# Design review: a minibinder for an N-acetyltransferase domain-containing protein

The site on this N-acetyltransferase domain-containing protein mixes hydrophobic side chains with glutamines and charged groups. A helical minibinder has to cover the former while leaving the latter access to water or a polar partner. The structures and binding effects described here are computed, and none has been measured.

Target sequence: MLDIRRASRHDALQTYAIRRQAILWQCTEAYDVALAQAWADVPFTEGYAALVAEHFHLACMGDTIVATGMLDLRSGELGALFVLPAFMGRGIARAMVEHLEGIARAEGLEAVNLDSTLNAAAFYRRCGYIGDALSVYQSPFGLELSCIPMRKVLVEV

Starting binder: SLEVLEEIQKYILELADELVEIQIKLGWMESAIEDNAEKIPEDVRKRLLDRIDAAIKAVNRALHILMDLYDDVEEEKKKVRERRRRQ

Here is the predicted structure of the unmutated complex.
Amino acid sequence: MLDIRRASRHDALQTYAIRRQAILWQCTEAYDVALAQAWADVPFTEGYAALVAEHFHLACMGDTIVATGMLDLRSGELGALFVLPAFMGRGIARAMVEHLEGIARAEGLEAVNLDSTLNAAAFYRRCGYIGDALSVYQSPFGLELSCIPMRKVLVEV
Amino acid sequence: SLEVLEEIQKYILELADELVEIQIKLGWMESAIEDNAEKIPEDVRKRLLDRIDAAIKAVNRALHILMDLYDDVEEEKKKVRERRRRQ
């Protein structure tokens, strides 16, 4: 039974480690290995722990945290979507996206935006996100990653 | 000293990564059991999954304690920095 809940600060080391493992398992085909490693090795900071406490949600199967997802309600940005490698391919990422979109709708957001990794763009298209332009994501720590900015309108016409 | 405190935090981050690797392996064990459920008597399957869940809970407790330790070290670093600024 999948349950999705808000994260707290106590979860921050775990979400950081899940992020690291997911990047190393999923992104090395789409990005240079050294770049994927550098992105996984972005330091753990007080700012990250605060971000987890403020914006992160956790998908849990029983007591196992199997995925993260972030929604910033002020910007409409969806991010930090990471699935623990052993739990990939079970629809967990889609469930997290749908959960966050439900929150966005309930809070009155008209759209959700994200910067997709190259390897995740097909997944987001299946979730109804639109975008095909290549861009560059600028990490707060000076890394540059090719990405595809995408957007989904939540309101029906 | 500040250098020792920073080294302790480095170990904490390494331990957190290792603990999540353990959770990944426990997840693969659960997947193997679930994927072969009809080949395993139901009572055996339940007992195995209960043991694995207990191990996952122990890992979660360890991760939460390490987060507390990380925060304690960060607070001590702030005190060291404040003492250096006053001198």

The binder's first helix runs past target Leu13, Ala17 and Gln21 to the loop around Pro85. Its second helix reaches from target Asp63 to Phe44. Each candidate mutates the parent, meaning the best binder so far.

## I12R and Y70R

Binder Ile12 rests on target Leu13, and binder Tyr70 on target Phe44. In the prediction, the pair appears to compromise binding severely.

Binder Arg12 only grazes the target. Arg70 keeps target Phe44 and forms a salt bridge with Glu46, but sits near the positive Arg9. Lost hydrophobic packing and charge repulsion may both contribute.

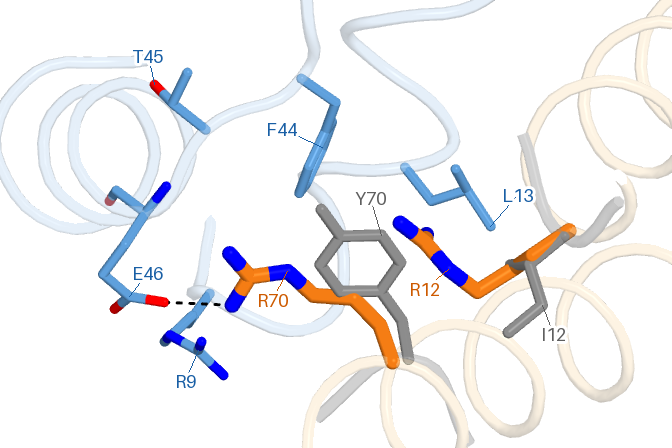
I12R and Y70R, with old side chains gray and new ones orange, beside target Arg9, Leu13, Phe44 and Glu46 in blue. Throughout, dashed lines are the polar contacts of just the one model drawn; the description keeps to bonds found in a majority of the models.

## E21K, L66I and Y70H

Binder Glu21 hydrogen-bonds to target Gln21, while binder Leu66 skims target Leu13 and Tyr70 meets target Phe44. This candidate is predicted to bind about as strongly as the parent, which stays.

Binder Lys21 keeps the packing but loses the hydrogen bond, and Ile66 remains peripheral. His70 holds target Phe44 and hydrogen-bonds to Glu46, so gains and losses may cancel.

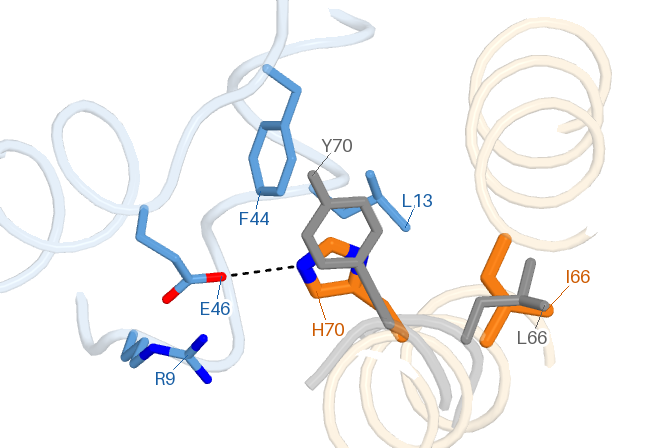
Y70H and L66I beside target Leu13, Phe44 and Glu46.

## L13W, I24M and L63I

Binder Leu13 touches target Tyr16 and Phe44, Ile24 sits among target Gln21, Leu84 and Pro85, and Leu63 meets target Gln14. With these mutations, computed affinity falls.

Binder Trp13 adds target Pro43 and Ile63 keeps its partner, but Met24 retains only target Pro85. Losing the fit of the branched isoleucine is a plausible cause.

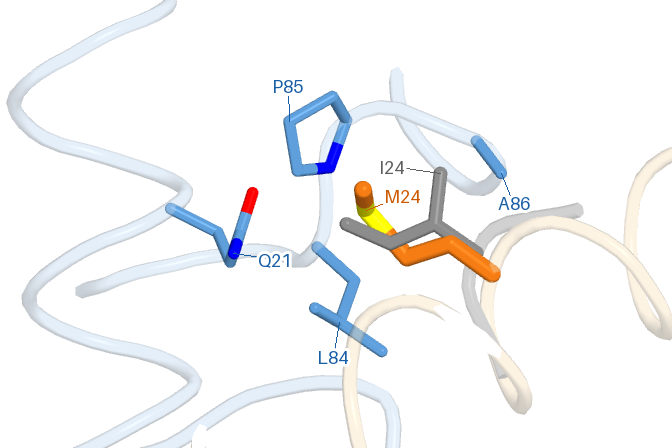
I24M beside target Gln21, Leu84 and Pro85.

## L13V and I56V

Binder Leu13 lies against target Tyr16 and Phe44, and Ile56 against target Thr64. As modelled, shortening both appears to boost binding, and this candidate becomes the parent.

Binder Val13 keeps the same partners, Val56 adds target Asp63, and binder Asp17 settles against target Arg20. Smaller side chains may let the helices seat better, although polar contacts with target Asp63 and Gln14 are lost and the explanation is uncertain.

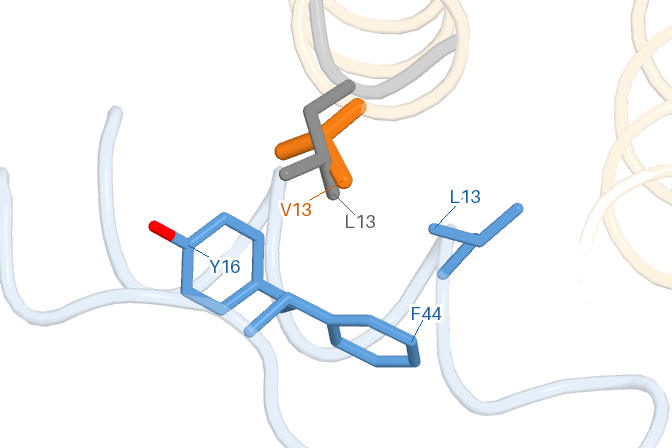
L13V beside target Leu13, Tyr16 and Phe44.

## V13A, I24K and E30D

Binder Val13 contacts target Tyr16 and Phe44, Ile24 contacts target Gln21, Leu84 and Pro85, and Glu30 brushes target Phe87. This candidate is predicted to bind far more weakly than the parent.

Binder Ala13 hardly reaches its partners, Lys24 touches only target Ala86, and Asp30 has no lasting contact. Stripping hydrophobic packing from the first helix probably accounts for much of the loss.

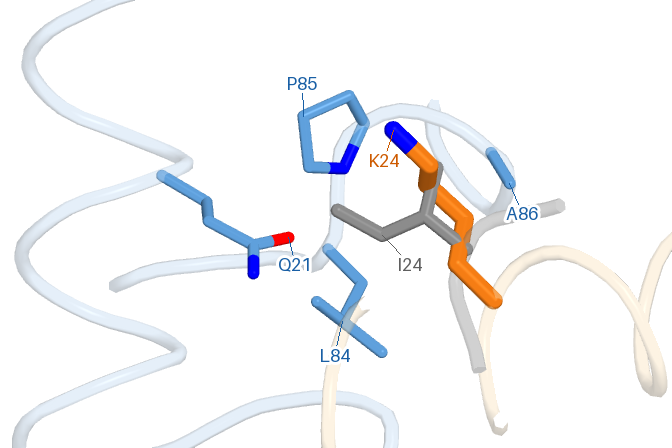
I24K beside target Gln21, Leu84, Pro85 and Ala86.

## I12F and Q23L

In this parent, binder Ile12 only skims target Leu13, and Gln23 hydrogen-bonds to target Gln14. With both mutations, modelled affinity stays about where it was, and neither is kept.

Binder Phe12 remains marginal and Leu23 gives up the hydrogen bond. A restored salt bridge between binder Lys57 and target Asp63 may compensate.

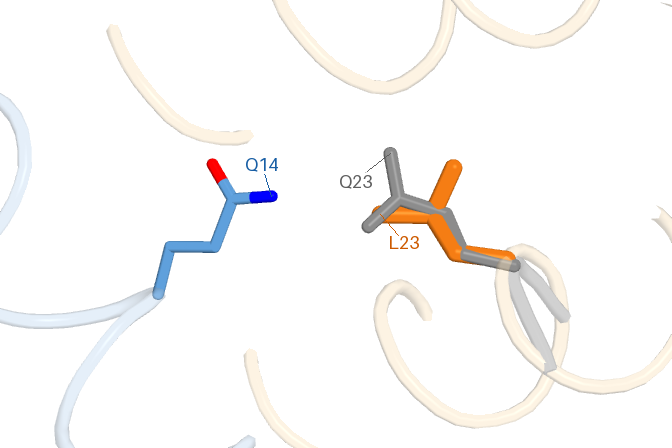
Q23L beside target Gln14.

## L63F, M67F and Y70W

Binder Leu63 meets target Gln14, Met67 lies among target Arg9, His10, Leu13 and Phe44, and Tyr70 touches target Phe44. By the calculation, these mutations appear to strengthen binding, and all pass into the new parent.

Each ring keeps the old partners and reaches further: Phe63 to target Leu13 and Ala17, Phe67 to target Ala49, and Trp70 to target Thr45 and Glu46. Broader coverage likely outweighs the packing lost at binder Val13, though this candidate cannot apportion the credit.

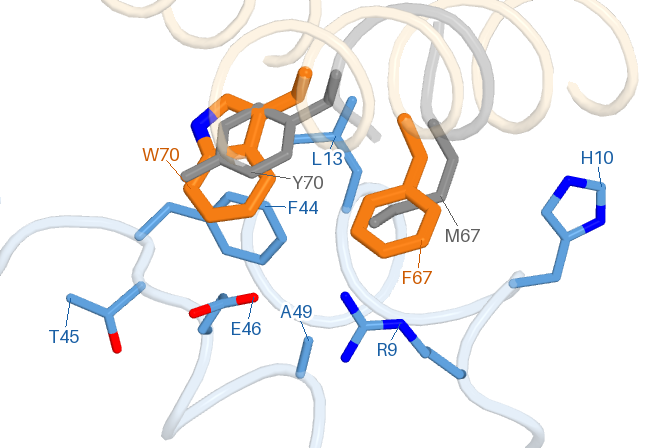
M67F and Y70W beside target Arg9, His10, Phe44, Glu46 and Ala49.

## D53E and K57L

Binder Asp53 sits near the similarly charged target Asp63, with which binder Lys57 forms a salt bridge in this parent. The candidate is expected to bind about as well as the parent and is set aside.

Binder Leu57 keeps the packing without the charge pair. Glu53 still faces a like charge, but its new hydrogen bond to the backbone of target Asp63 may offset the loss.

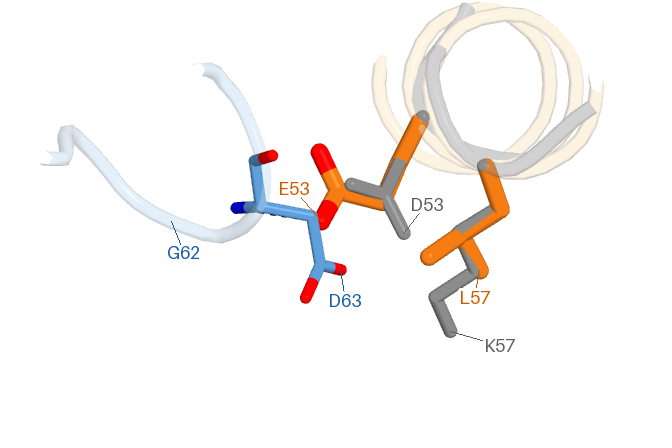
D53E and K57L beside target Gly62 and Asp63.

## A16P, L66A and E74S

Binder Ala16 rests on target Leu13, which Leu66 grazes, and binder Glu74 lies against target Glu46. With these mutations, predicted affinity falls steeply.

Binder Pro16 adds target Ala17, Ala66 stays marginal, and Ser74 disengages. These contacts hardly explain so large a drop. Proline lacks a backbone amide hydrogen and may distort the first helix.

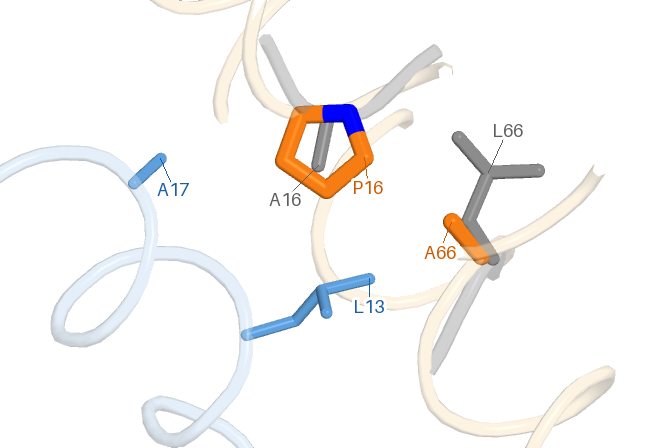
A16P and L66A beside target Leu13 and Ala17.

## A16M and L66V

Binder Ala16 and Leu66 both face target Leu13, the alanine more closely. In the model, mutating them appears to weaken binding.

Contact nevertheless grows: Met16 spans target Leu13, Tyr16 and Ala17, and Val66 now presses on target Leu13. One possible reading is that bulk at position 16 hinders close seating of the helix.

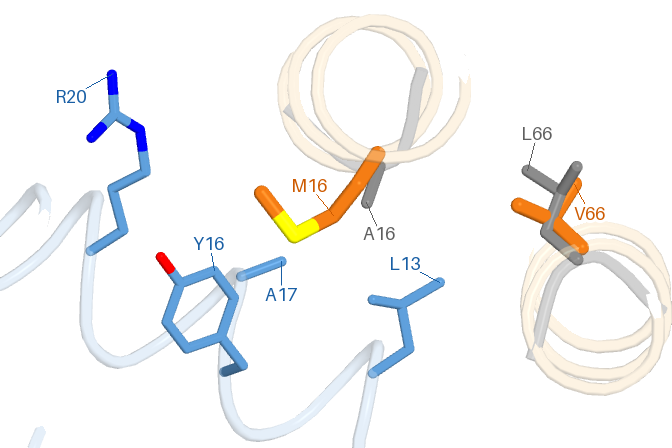
A16M and L66V beside target Leu13, Tyr16 and Ala17.

## V13R, V20H and D53R

Binder Val13 now only brushes target Tyr16 and Phe44, Val20 covers target Ala17 and Gln21, and Asp53 is near target Asp63. This candidate is computed to bind more weakly than the parent.

Neither arginine gains a firm partner. His20 adds target Ile18, but binder Gln23 and Ile24 both lose target Leu84, and Gln23 loses its hydrogen bond to the backbone of target Ile65. The larger histidine may displace these neighbours.

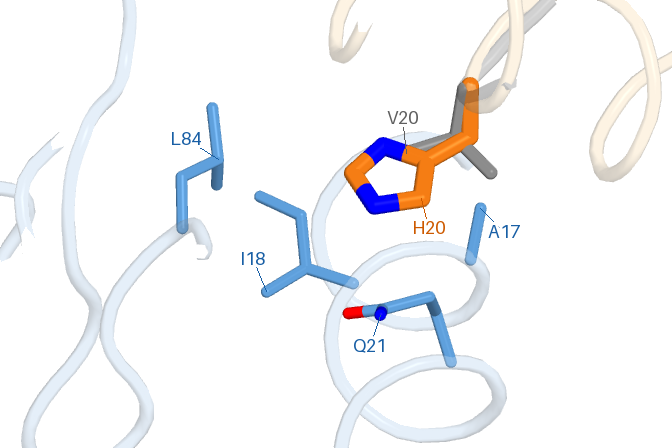
V20H beside target Ala17, Ile18, Gln21 and Leu84.

## V13I, E21Y and F67L

Binder Val13 lightly touches target Tyr16 and Phe44, as Glu21 does target Gln21. Binder Phe67 contacts target Arg9, His10, Leu13, Phe44 and Ala49. With these mutations, expected affinity is essentially unchanged, so the parent stands.

Leu67 loses target Arg9 and Ala49, while Ile13 and Tyr21 pack more firmly on their partners, perhaps making up the difference.

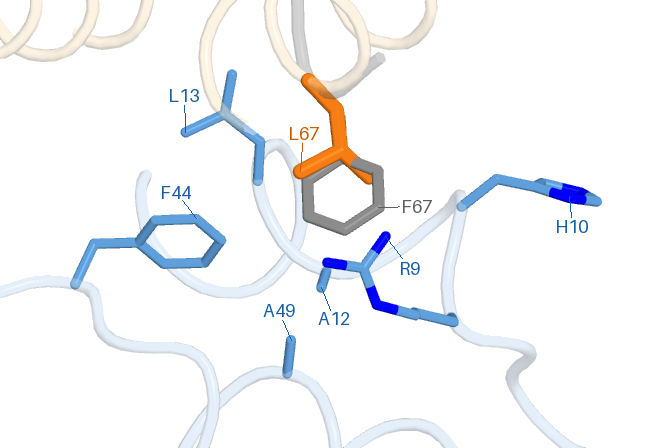
F67L beside target Arg9, His10, Leu13, Phe44 and Ala49.

## K57N and E74Y

Binder Lys57 pairs with target Asp63, and binder Glu74 abuts the similarly charged target Glu46. In the prediction, these mutations appear neutral, and they are not kept.

Asn57 hydrogen-bonds to target Asp63. Tyr74 packs against target Glu46 without charge repulsion, but binder Lys78 loses its salt bridge there, suggesting an even trade.

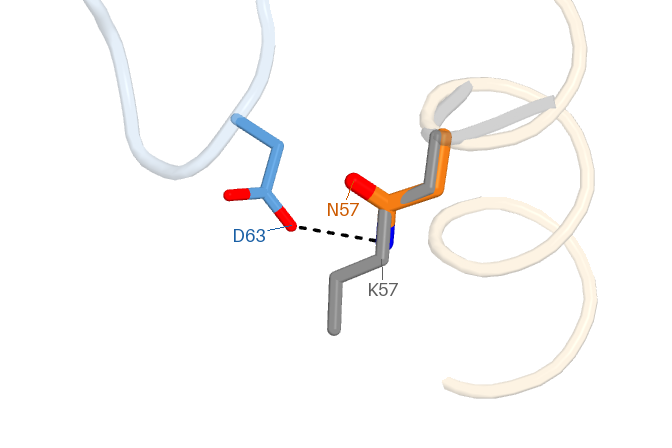
K57N beside target Asp63.

## F63L and K78N

Binder Phe63 covers target Leu13, Gln14 and Ala17, and Lys78 pairs with target Glu46. This candidate is predicted to bind about as strongly as the parent, which is retained.

Leu63 keeps only target Gln14 and Asn78 loses the salt bridge, while binder Val13 regains target Tyr16 and Phe44. The ring at 63 seems dispensable, perhaps because packing shifts between the helices.

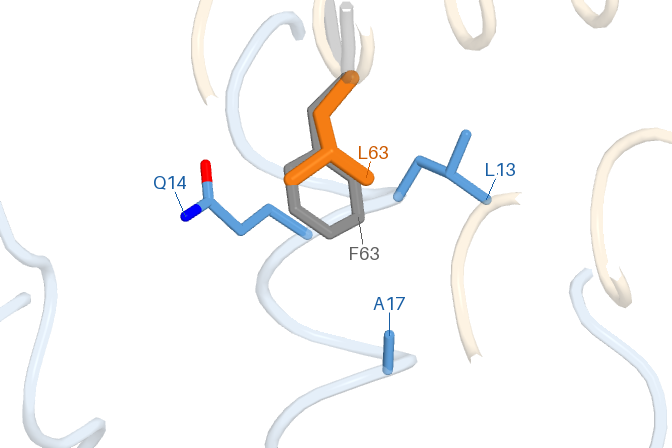
F63L beside target Leu13, Gln14 and Ala17.

## A16T and F67E

Binder Ala16 touches target Leu13, and Phe67 fills the patch around target His10, Leu13 and Phe44. With this pair, modelled affinity drops.

Thr16 keeps its partner, but Glu67 loses target Arg9, Phe44 and Ala49. A carboxylate probably suits this largely nonpolar patch poorly, although threonine's branching may also strain the first helix.

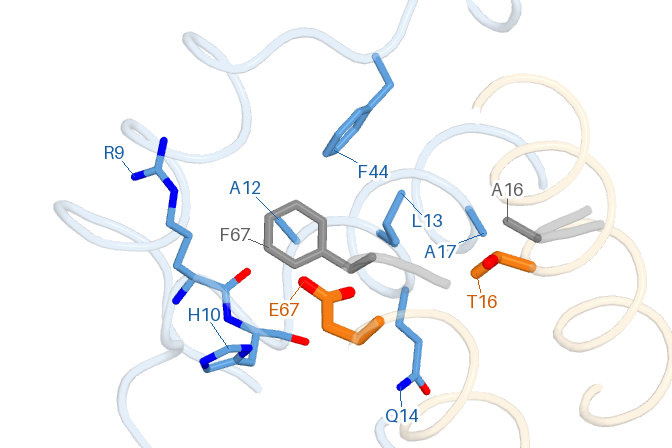
F67E and A16T beside target Arg9, His10, Leu13 and Phe44.

## The resulting design and what the target favors

The best design carries L13V, I56V, L63F, M67F and Y70W. It is predicted to bind far better than the starting binder, with a confidently modelled interface.

Final binder: SLEVLEEIQKYIVELADELVEIQIKLGWMESAIEDNAEKIPEDVRKRLLDRIDAAVKAVNRAFHILFDLWDDVEEEKKKVRERRRRQ

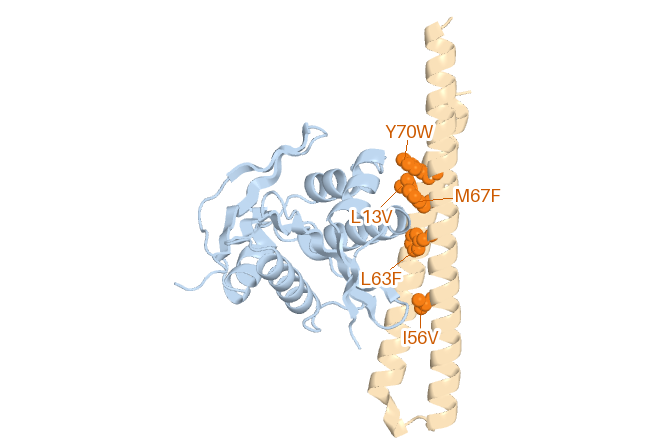
The final complex, with the target pale blue, the binder pale orange and the mutated side chains as orange spheres.

On the binder's second helix, the predictions favor large hydrophobic side chains at 67 and 70, covering target Phe44 and its surroundings. Phe67 and Trp70 serve here, though leucine at 67 or 63 holds level alongside other mutations. On the first helix, they favor compact nonpolar residues: Ala16 against target Leu13, Val20 against target Ala17, and Ile24 against target Leu84 and Pro85. Valines at 13 and 56 are favored as a pair.

Several unmutated binder residues also carry the modelled interface: Asp17 pairs with target Arg20, Trp28 lies on target Trp25, Asn60 hydrogen-bonds to target Gln14, and Asp71 pairs with target Arg9. The salt bridges from binder Lys57 and Lys78 appear replaceable.

Because every candidate combines mutations, advice on single positions remains an inference. With that limit, the predictions argue against proline or added bulk at 16, histidine at 20, methionine at 24, and charged side chains at 12, 13, 24, 67 or 70, where the binder faces hydrophobic parts of the target.